# Tuning an antibody against a Salinisphaera PepSY domain protein

The target, a PepSY domain-containing protein from an unclassified Salinisphaera, possibly one domain of it: MFGAPARLFGACALAMLPAITIAAPNVPISECLDAAAAVKPGEFAKVEYLDPSAEGVPAFVIEVRDNAGGSWELSCDARSGAIYEIESEVPGPDDPRFAGTAELTTADAEARALALVPGRILEVEYEVDANGDPVFELDIEDSDGVERKIEVHAVTGEILETSVEHWEIGIEASERR

The starting binder, an antibody Fv with heavy and light variable domains: VH: QVQLVQSGAELKKPGSSVKVSCKASGYTFTRSSINWVKQAPGQGLEWIGRIEPSDGLTHYNQDFKDKATLTVDKSTNTAYMELSSLRSEDTAVYYCAREGLLGFDDWGQGTLVTVSS VL: DIQMTQSPSTLSASVGDRVTITCKASENIFDVLSWYQQKPGKAPKLLIYGASSLKTGVPSRFSGSGSGTDFTLTISSLQPDDFATYYCGQNIKGSATFGQGTKVEVK

A model of the two together, with the target as the first chain:
Amino acid sequence: MFGAPARLFGACALAMLPAITIAAPNVPISECLDAAAAVKPGEFAKVEYLDPSAEGVPAFVIEVRDNAGGSWELSCDARSGAIYEIESEVPGPDDPRFAGTAELTTADAEARALALVPGRILEVEYEVDANGDPVFELDIEDSDGVERKIEVHAVTGEILETSVEHWEIGIEASERR
Amino acid sequence: QVQLVQSGAELKKPGSSVKVSCKASGYTFTRSSINWVKQAPGQGLEWIGRIEPSDGLTHYNQDFKDKATLTVDKSTNTAYMELSSLRSEDTAVYYCAREGLLGFDDWGQGTLVTVSS
Amino acid sequence: DIQMTQSPSTLSASVGDRVTITCKASENIFDVLSWYQQKPGKAPKLLIYGASSLKTGVPSRFSGSGSGTDFTLTISSLQPDDFATYYCGQNIKGSATFGQGTKVEVK
Repeated sequence: MFGAPARLFGACALAMLPAITIAAPNVPISECLDAAAAVKPGEFAKVEYLDPSAEGVPAFVIEVRDNAGGSWELSCDARSGAIYEIESEVPGPDDPRFAGTAELTTADAEARALALVPGRILEVEYEVDANGDPVFELDIEDSDGVERKIEVHAVTGEILETSVEHWEIGIEASERR
Repeated sequence: QVQLVQSGAELKKPGSSVKVSCKASGYTFTRSSINWVKQAPGQGLEWIGRIEPSDGLTHYNQDFKDKATLTVDKSTNTAYMELSSLRSEDTAVYYCAREGLLGFDDWGQGTLVTVSS
Repeated sequence: DIQMTQSPSTLSASVGDRVTITCKASENIFDVLSWYQQKPGKAPKLLIYGASSLKTGVPSRFSGSGSGTDFTLTISSLQPDDFATYYCGQNIKGSATFGQGTKVEVK
């Protein structure tokens, strides 16, 4: 049985009009800090600003030292103020939560990150994601002076995430080179 | 609660050096950077540099890298700033400040350094 | 270096006035902007961090706004205790710079 499409003209006309979008401003940093404290109560140690984050949006990454002495990273969407990721930070590659499953050494992760982003390694952090997977996070200053963050899966060696860090505030880690 | 207590005023001759102390209490000393700020008479605030107490890592304002040396003593929770080769332009009040997450949360009372011939 | 420019340099006002002080950064500093109050013979005191967040104990007549390069400190109804010099400052990228200051004095 036949039928003429009744919406052909309207769909075509709407598809041709350019939309003007205005990027939402960043929420206040304090909005993300409040959201982080609601998820993981504790003391704020550091805030980093990524644009782009691995998610493609601007993000505040907030380090929280919890009341039991654990260290956590919470990622906050800088446009919405929503926490979208939480990871446990461990002191080093020998921590049981990391070492128990990791297959790569720090040197292996460094070599893979430098192959992607030639430059100078500024810092290496050791994380356990929400699934319990060990992850290296490497900060590299590239040849243009841009600080890039590279995440390397500690079992597979896969490059998981890349992002650009514009600034950080708070105490620097002793691993910084 | 947080307190930064600085050493007393100094009267110095040109060409000498001075070491200003900043004793911290009321927080974990190694968890916050200590910054130093100059305020010449009748002038604004000029950042000198900062030091990370955990490992002694420093960052200096380029204008002060040959003038100021920042150190810490973790055993006494004390930060130090040494000014070398003093000149009359170095006459100022010098502040230490604890860097909180998003600004300089706590300030010492200031130390007047006077350099006169 | 990131330069911070305050306006005005001096402002004469009366108790009860609405006071507005502006601060302009030479490049994008996002929300990493603080406001300090300094009274003669005293150390600076943090009023506002993150462009708009009040430090604990700061009266609610103080407010901050802005992002990027243009920032404003507002005192909604000036009180006698508010005659002072005000500085903006940024501490992004591991360094700090301050505006030249704005002296708020009795008209």

The site combines target strands around Phe44–Tyr49 and Trp167–Ile169 with helical Ile29 and Leu33 and neighbouring loops. At the start, heavy Leu101 lies against target Leu33, Phe44, Lys46, Val47 and Ile169. Light Phe30, Val32 and Ile92 gather around target Trp167, while heavy Arg31 forms a salt bridge with target Glu43.

All structures and effects on binding here are computational predictions, not measurements. Each trial is compared with the parent, the best design so far. Numbering runs sequentially along each chain.

## Trial 1: heavy p.Arg31Glu + p.Leu101Glu, light p.Phe30Ile + p.Val32Ile

These swaps bring a large predicted loss, and the parent stays. The variant cannot be placed reliably, so only the old contacts offer clues. Glutamate at heavy 31 would face its own charge on target Glu43, glutamate at heavy 101 would enter mostly hydrophobic surroundings, and light 30 loses the ring that met target Tyr49 and Trp167. Any of these could contribute.

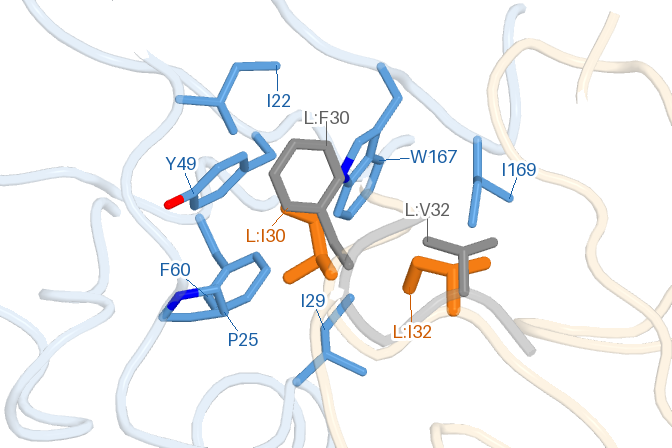
Light p.Phe30Ile + p.Val32Ile near target Tyr49, Trp167 and Ile169, with old side chains gray, new ones orange and target residues blue. Each close-up shows one of several predicted models, with close polar atoms joined by dashes; the text follows the consensus of the predictions, so the two can differ.

## Trial 2: heavy p.Asp55Asn

Computed binding holds level with this CDR-H2 swap, which is not kept. The aspartate grazes target Ser174, and the asparagine brushes Glu172 through Ser174. Heavy Glu52 also picks up contact with target Glu172. Such a peripheral charge seems to matter little.

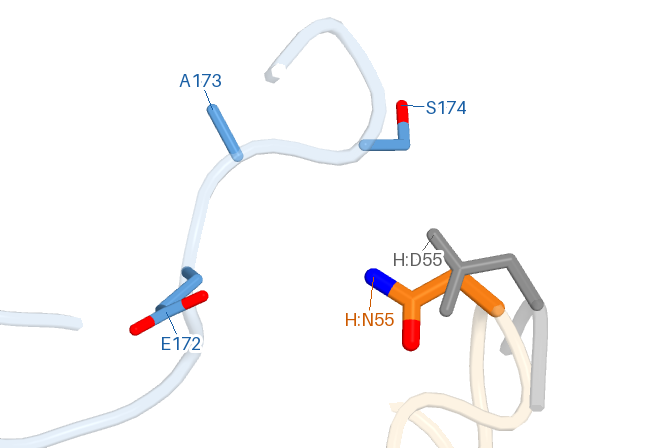
Heavy p.Asp55Asn with target Glu172, Ala173 and Ser174.

## Trial 3: light p.Gly94Asn

Asparagine here in CDR-L3 gives a predicted gain, and the variant becomes the parent. The glycine made no lasting contact, whereas the asparagine hydrogen-bonds to target Glu168. A small polar residue suits this exposed stretch of strand, and the new bond is the likely reason for the gain.

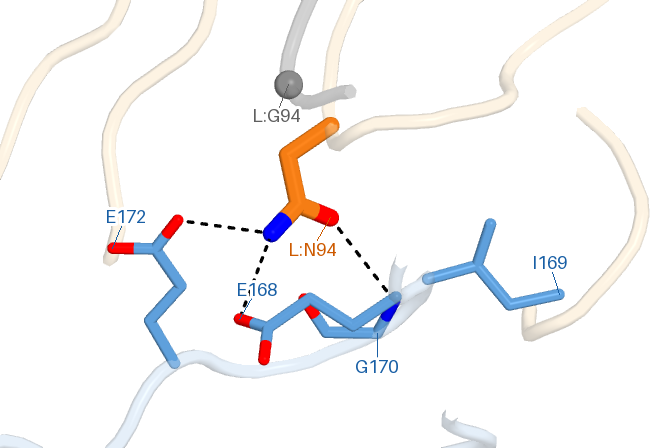
Light p.Gly94Asn with target Glu168, Ile169, Gly170 and Glu172.

## Trial 4: heavy p.Glu52Arg + p.Glu99Arg + p.Leu101Met + p.Leu102Asp

Computed binding goes down sharply, and the set is dropped. No trustworthy complex emerges. In the parent, heavy Glu52 rests against target Ile171, both leucines touch target Ile169, and heavy Glu99 has no steady partner. Reversing two charges and putting aspartate beside a hydrophobic patch could each be costly, so the milder methionine swap cannot be judged alone.

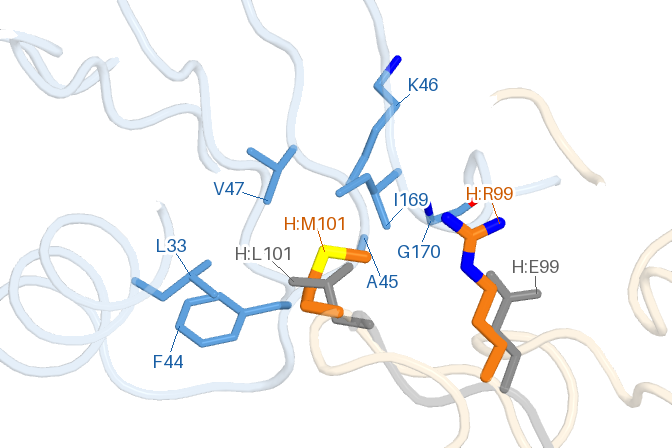
Heavy p.Glu99Arg + p.Leu101Met with target Leu33, Phe44–Val47, Ile169 and Gly170.

## Trial 5: heavy p.Leu57Ile

The prediction is essentially unchanged, so leucine stays. Neither side chain keeps in touch with the target from this CDR-H2 position, which probably explains why moving the branch point makes no difference.

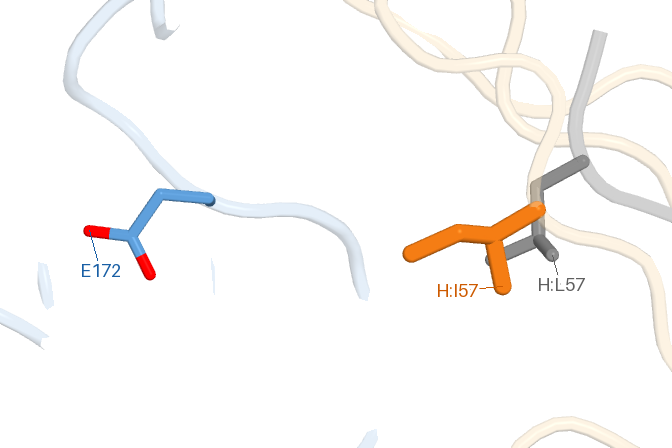
Heavy p.Leu57Ile with target Glu172.

## Trial 6: heavy p.Phe29Ser, light p.Asp31Asn + p.Ile92Asn + p.Asn94Lys

The result is a large predicted loss, and nothing carries forward. The antibody shifts on the target. Light 94 trades its hydrogen bond to target Glu168 for a positive charge near target Arg120. Light 31 loses target Pro28 and its bond to the Ile29 backbone, while heavy Leu101 lets go of target Lys46 and Ile169.

Light Asn92 does bond to the target Glu168 backbone, but that is evidently not enough. Heavy Ser29 only skims target Glu43, though removing a normally buried phenylalanine may unsettle CDR-H1.

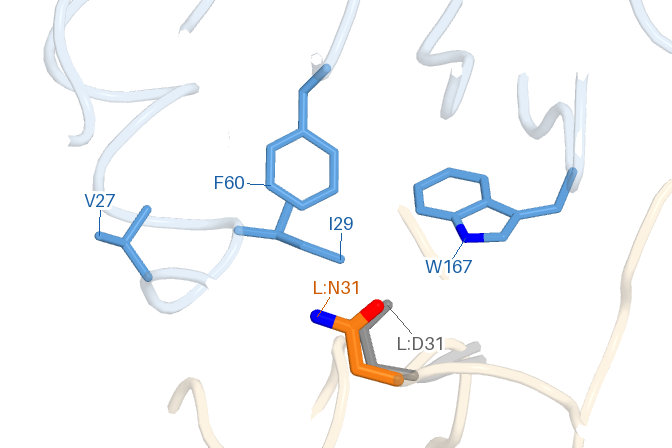
Light p.Asp31Asn with target Val27, Ile29, Phe60 and Trp167, the old binder laid onto the new pose.

## Trial 7: light p.Ser53Asn

This CDR-L2 swap leaves computed binding about where it was, and serine is retained. Both residues make only glancing contact with target Ser30, so the longer polar group appears to find nothing extra.

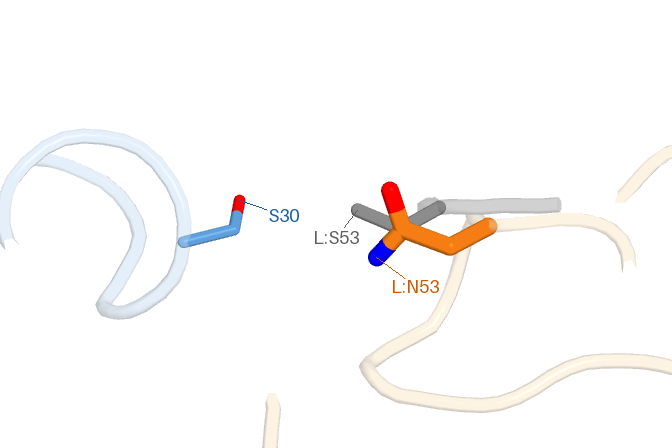
Light p.Ser53Asn with target Ser30.

## Trial 8: heavy p.Ser54Gly + light p.Lys93Asn

Computed binding goes up, and both swaps join the parent. The contacts do not explain why. Heavy 54 has no steady partner before or after. Light 93, as lysine or asparagine, lies against target Trp167 and makes a backbone-to-backbone hydrogen bond with Glu168. Altered loop preferences are one possibility, but neither swap can claim the gain alone.

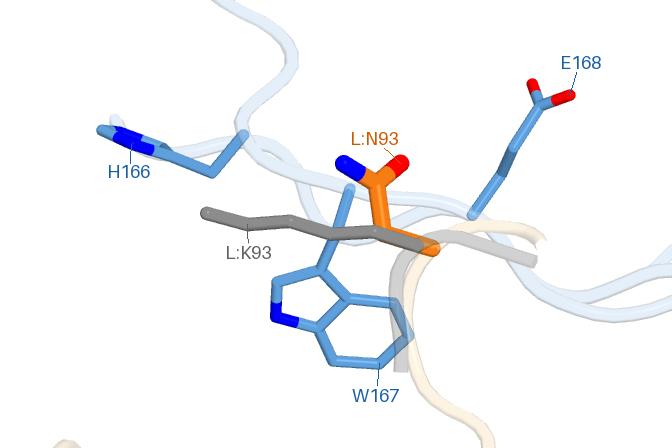
Light p.Lys93Asn with target His166, Trp167 and Glu168.

## Trial 9: heavy p.Ser33Ala + p.Asp55Asn + p.Gly103Ser, light p.Asp31Glu

Together these yield a predicted gain, and all enter the parent. The swapped residues themselves add little contact. Heavy 33 still grazes target Ile171, heavy 55 now brushes target Glu172, and heavy 103 stays clear. Light Glu31 keeps target Pro28 and the bond to the Ile29 backbone, but loses its close fit against Ile29 and the bond to Ser30.

Elsewhere, light Asn93 and Asn94 add hydrogen bonds to the target backbone at Glu168, and Asn94 also reaches that of Gly170, while heavy Leu101 releases target Ile169. Better seating of CDR-L3 may explain the gain, though which swap produces it is unknown.

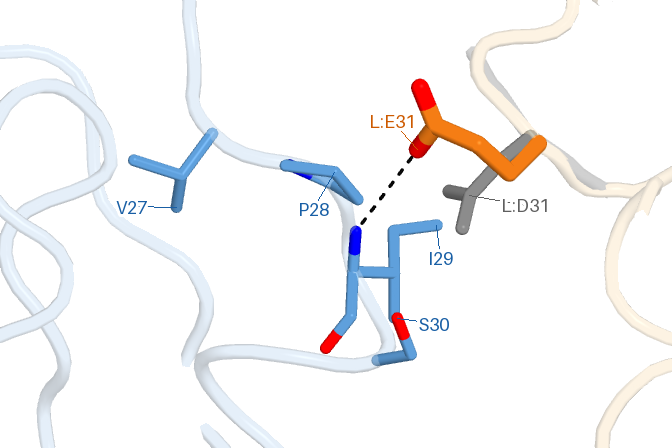
Light p.Asp31Glu with target Val27, Pro28, Ile29 and Ser30.

## Trial 10: heavy p.Glu52Val + light p.Asn91His

This pair produces a predicted loss and is set aside. Valine at heavy 52 keeps target Ile171 but loses Glu172, including a hydrogen bond to its backbone. Light 91 only skims target Ile169 either way.

Nearby, light Glu31 loses target Pro28 and its bond to Ile29, and light Phe30 leaves target Phe60. Heavy Leu102 gains target Ile29, Trp167 and Ile169, apparently without making up the difference.

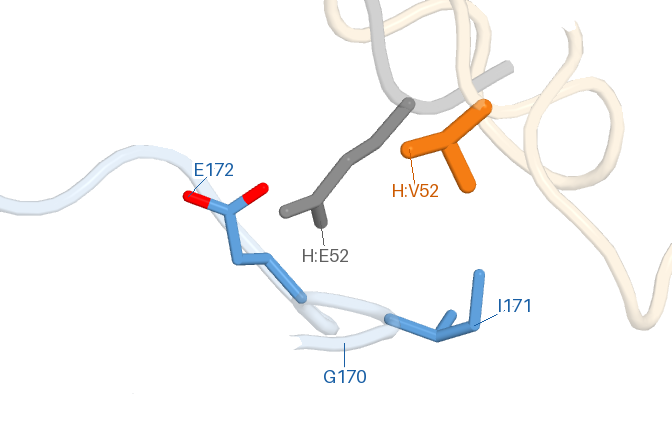
Heavy p.Glu52Val with target Gly170, Ile171 and Glu172.

## Trial 11: heavy p.Glu99Gln + p.Leu101Phe, light p.Phe30Leu + p.Ile92Arg

Computed binding falls steeply, leaving the parent in place. Heavy Phe101 keeps the leucine's partners and adds target Ala45, heavy Gln99 brushes target Ile169–Ile171, and light Arg92 still meets target Trp167. Light Leu30 gives up target Tyr49 and picks up Pro25 and Ile29.

The antibody has moved, however. Light Asn94 loses its bonds to the target backbone at Glu168 and Gly170, and heavy Glu52 leaves target Ile171. The reshaped side chains may pull CDR-L3 out of register.

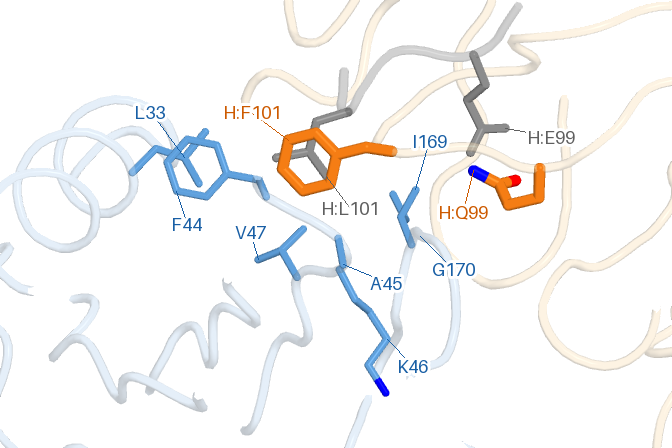
Heavy p.Glu99Gln + p.Leu101Phe with target Leu33, Phe44–Val47, Ile169 and Gly170.

## Trial 12: heavy p.Phe104Leu

There is no clear predicted change, and phenylalanine remains. Neither residue engages the target from the base of CDR-H3, where a smaller hydrophobic side chain seems tolerated.

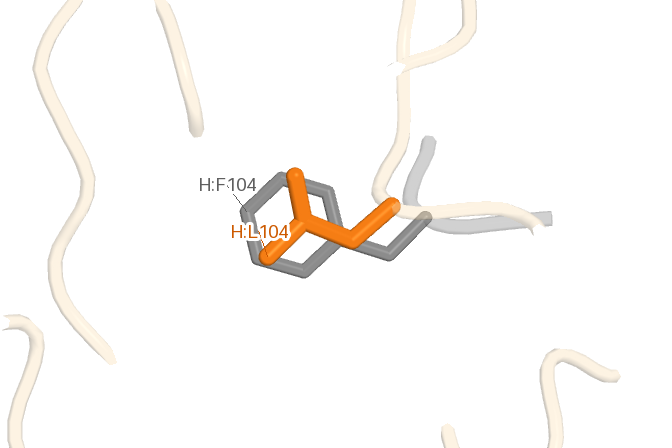
Heavy p.Phe104Leu, with no target residue close enough to draw.

## Trial 13: heavy p.Glu52Val

On its own, valine leaves computed binding about even, and it is not adopted. It again keeps target Ile171 and loses Glu172, while heavy Arg31 settles against target Glu43. The bond to the Glu172 backbone therefore looks dispensable. The loss in trial 10 more likely comes from light His91, alone or combined with the valine.

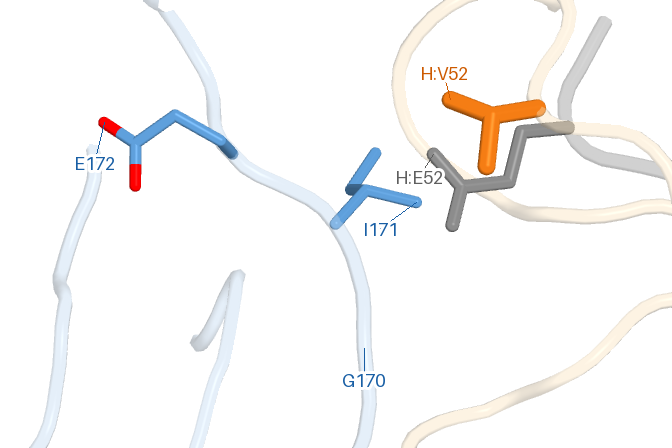
Heavy p.Glu52Val alone, with target Gly170, Ile171 and Glu172.

## Trial 14: light p.Glu31Lys + p.Asn91Glu + p.Ile92Asn + p.Asn93Gln

A large predicted loss follows, and the parent is kept. The variant's placement is too uncertain to read contacts from. The swaps reverse a charge beside target Pro28 and Ile29, add one near Ile169, and alter both CDR-L3 residues that lie against Trp167. Disturbing these neighbouring footholds together plausibly accounts for the result.

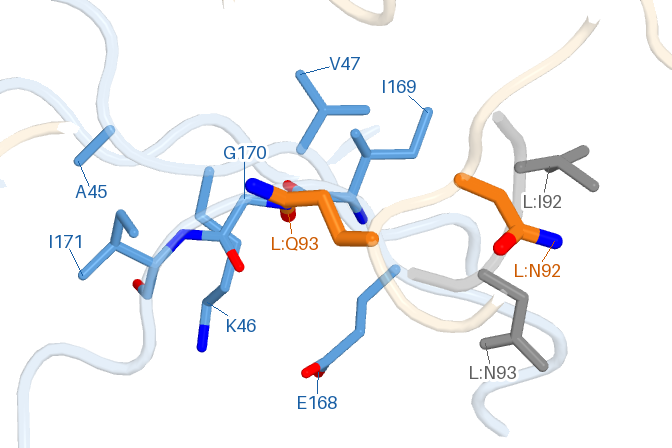
Light p.Ile92Asn + p.Asn93Gln with target Ala45–Val47 and Glu168–Ile171, the variant laid onto the parent's pose.

## The final design

The best design overall comes from trial 9: VH: QVQLVQSGAELKKPGSSVKVSCKASGYTFTRSAINWVKQAPGQGLEWIGRIEPGNGLTHYNQDFKDKATLTVDKSTNTAYMELSSLRSEDTAVYYCAREGLLSFDDWGQGTLVTVSS VL: DIQMTQSPSTLSASVGDRVTITCKASENIFEVLSWYQQKPGKAPKLLIYGASSLKTGVPSRFSGSGSGTDFTLTISSLQPDDFATYYCGQNINNSATFGQGTKVEVK

It carries heavy p.Ser33Ala + p.Ser54Gly + p.Asp55Asn + p.Gly103Ser and light p.Asp31Glu + p.Lys93Asn + p.Gly94Asn. It shows a large predicted gain over the start, with a confidently modelled interface.

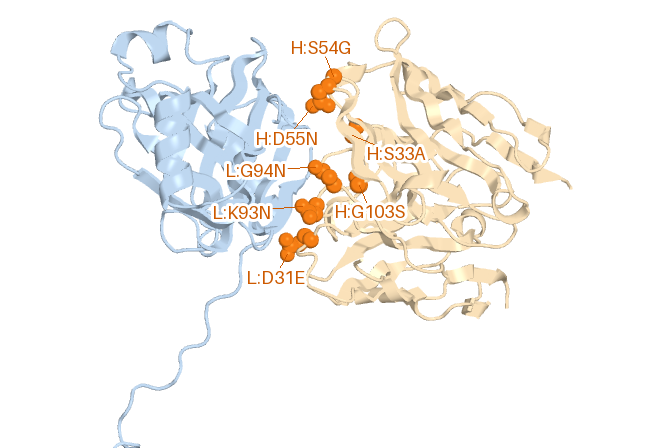
The final complex, target pale blue and binder pale orange, with side chains that differ from the start as orange spheres.

## What this target wants

The predictions favor a hydrophobic centre bordered by hydrogen bonds to the target backbone. Heavy Leu101 sits against target Leu33, Phe44, Lys46 and Val47. Aromatic light Phe30 meets target Tyr49, Phe60 and Trp167, while aliphatic light Ile92 and Val32 cover Trp167 and Ile169 respectively.

Alongside, they favor small, neutral polar residues at light 93 and 94, following the target backbone at Glu168 and Gly170. Asparagine at light 94 is the only swap with a predicted gain in isolation. The best designs also keep an acidic light 31 by the target Ile29 backbone and a positive heavy Arg31 opposite target Glu43. Heavy 52, 55, 57 and 104 and light 53 tolerate the single swaps tried.

The predictions argue against putting charge into the hydrophobic centre, lysine at light 94, or histidine at light 91. Every large predicted loss includes a change to heavy Leu101 or light Ile92. These warnings all come from combined swaps, so they mark risks without establishing any one residue as the cause.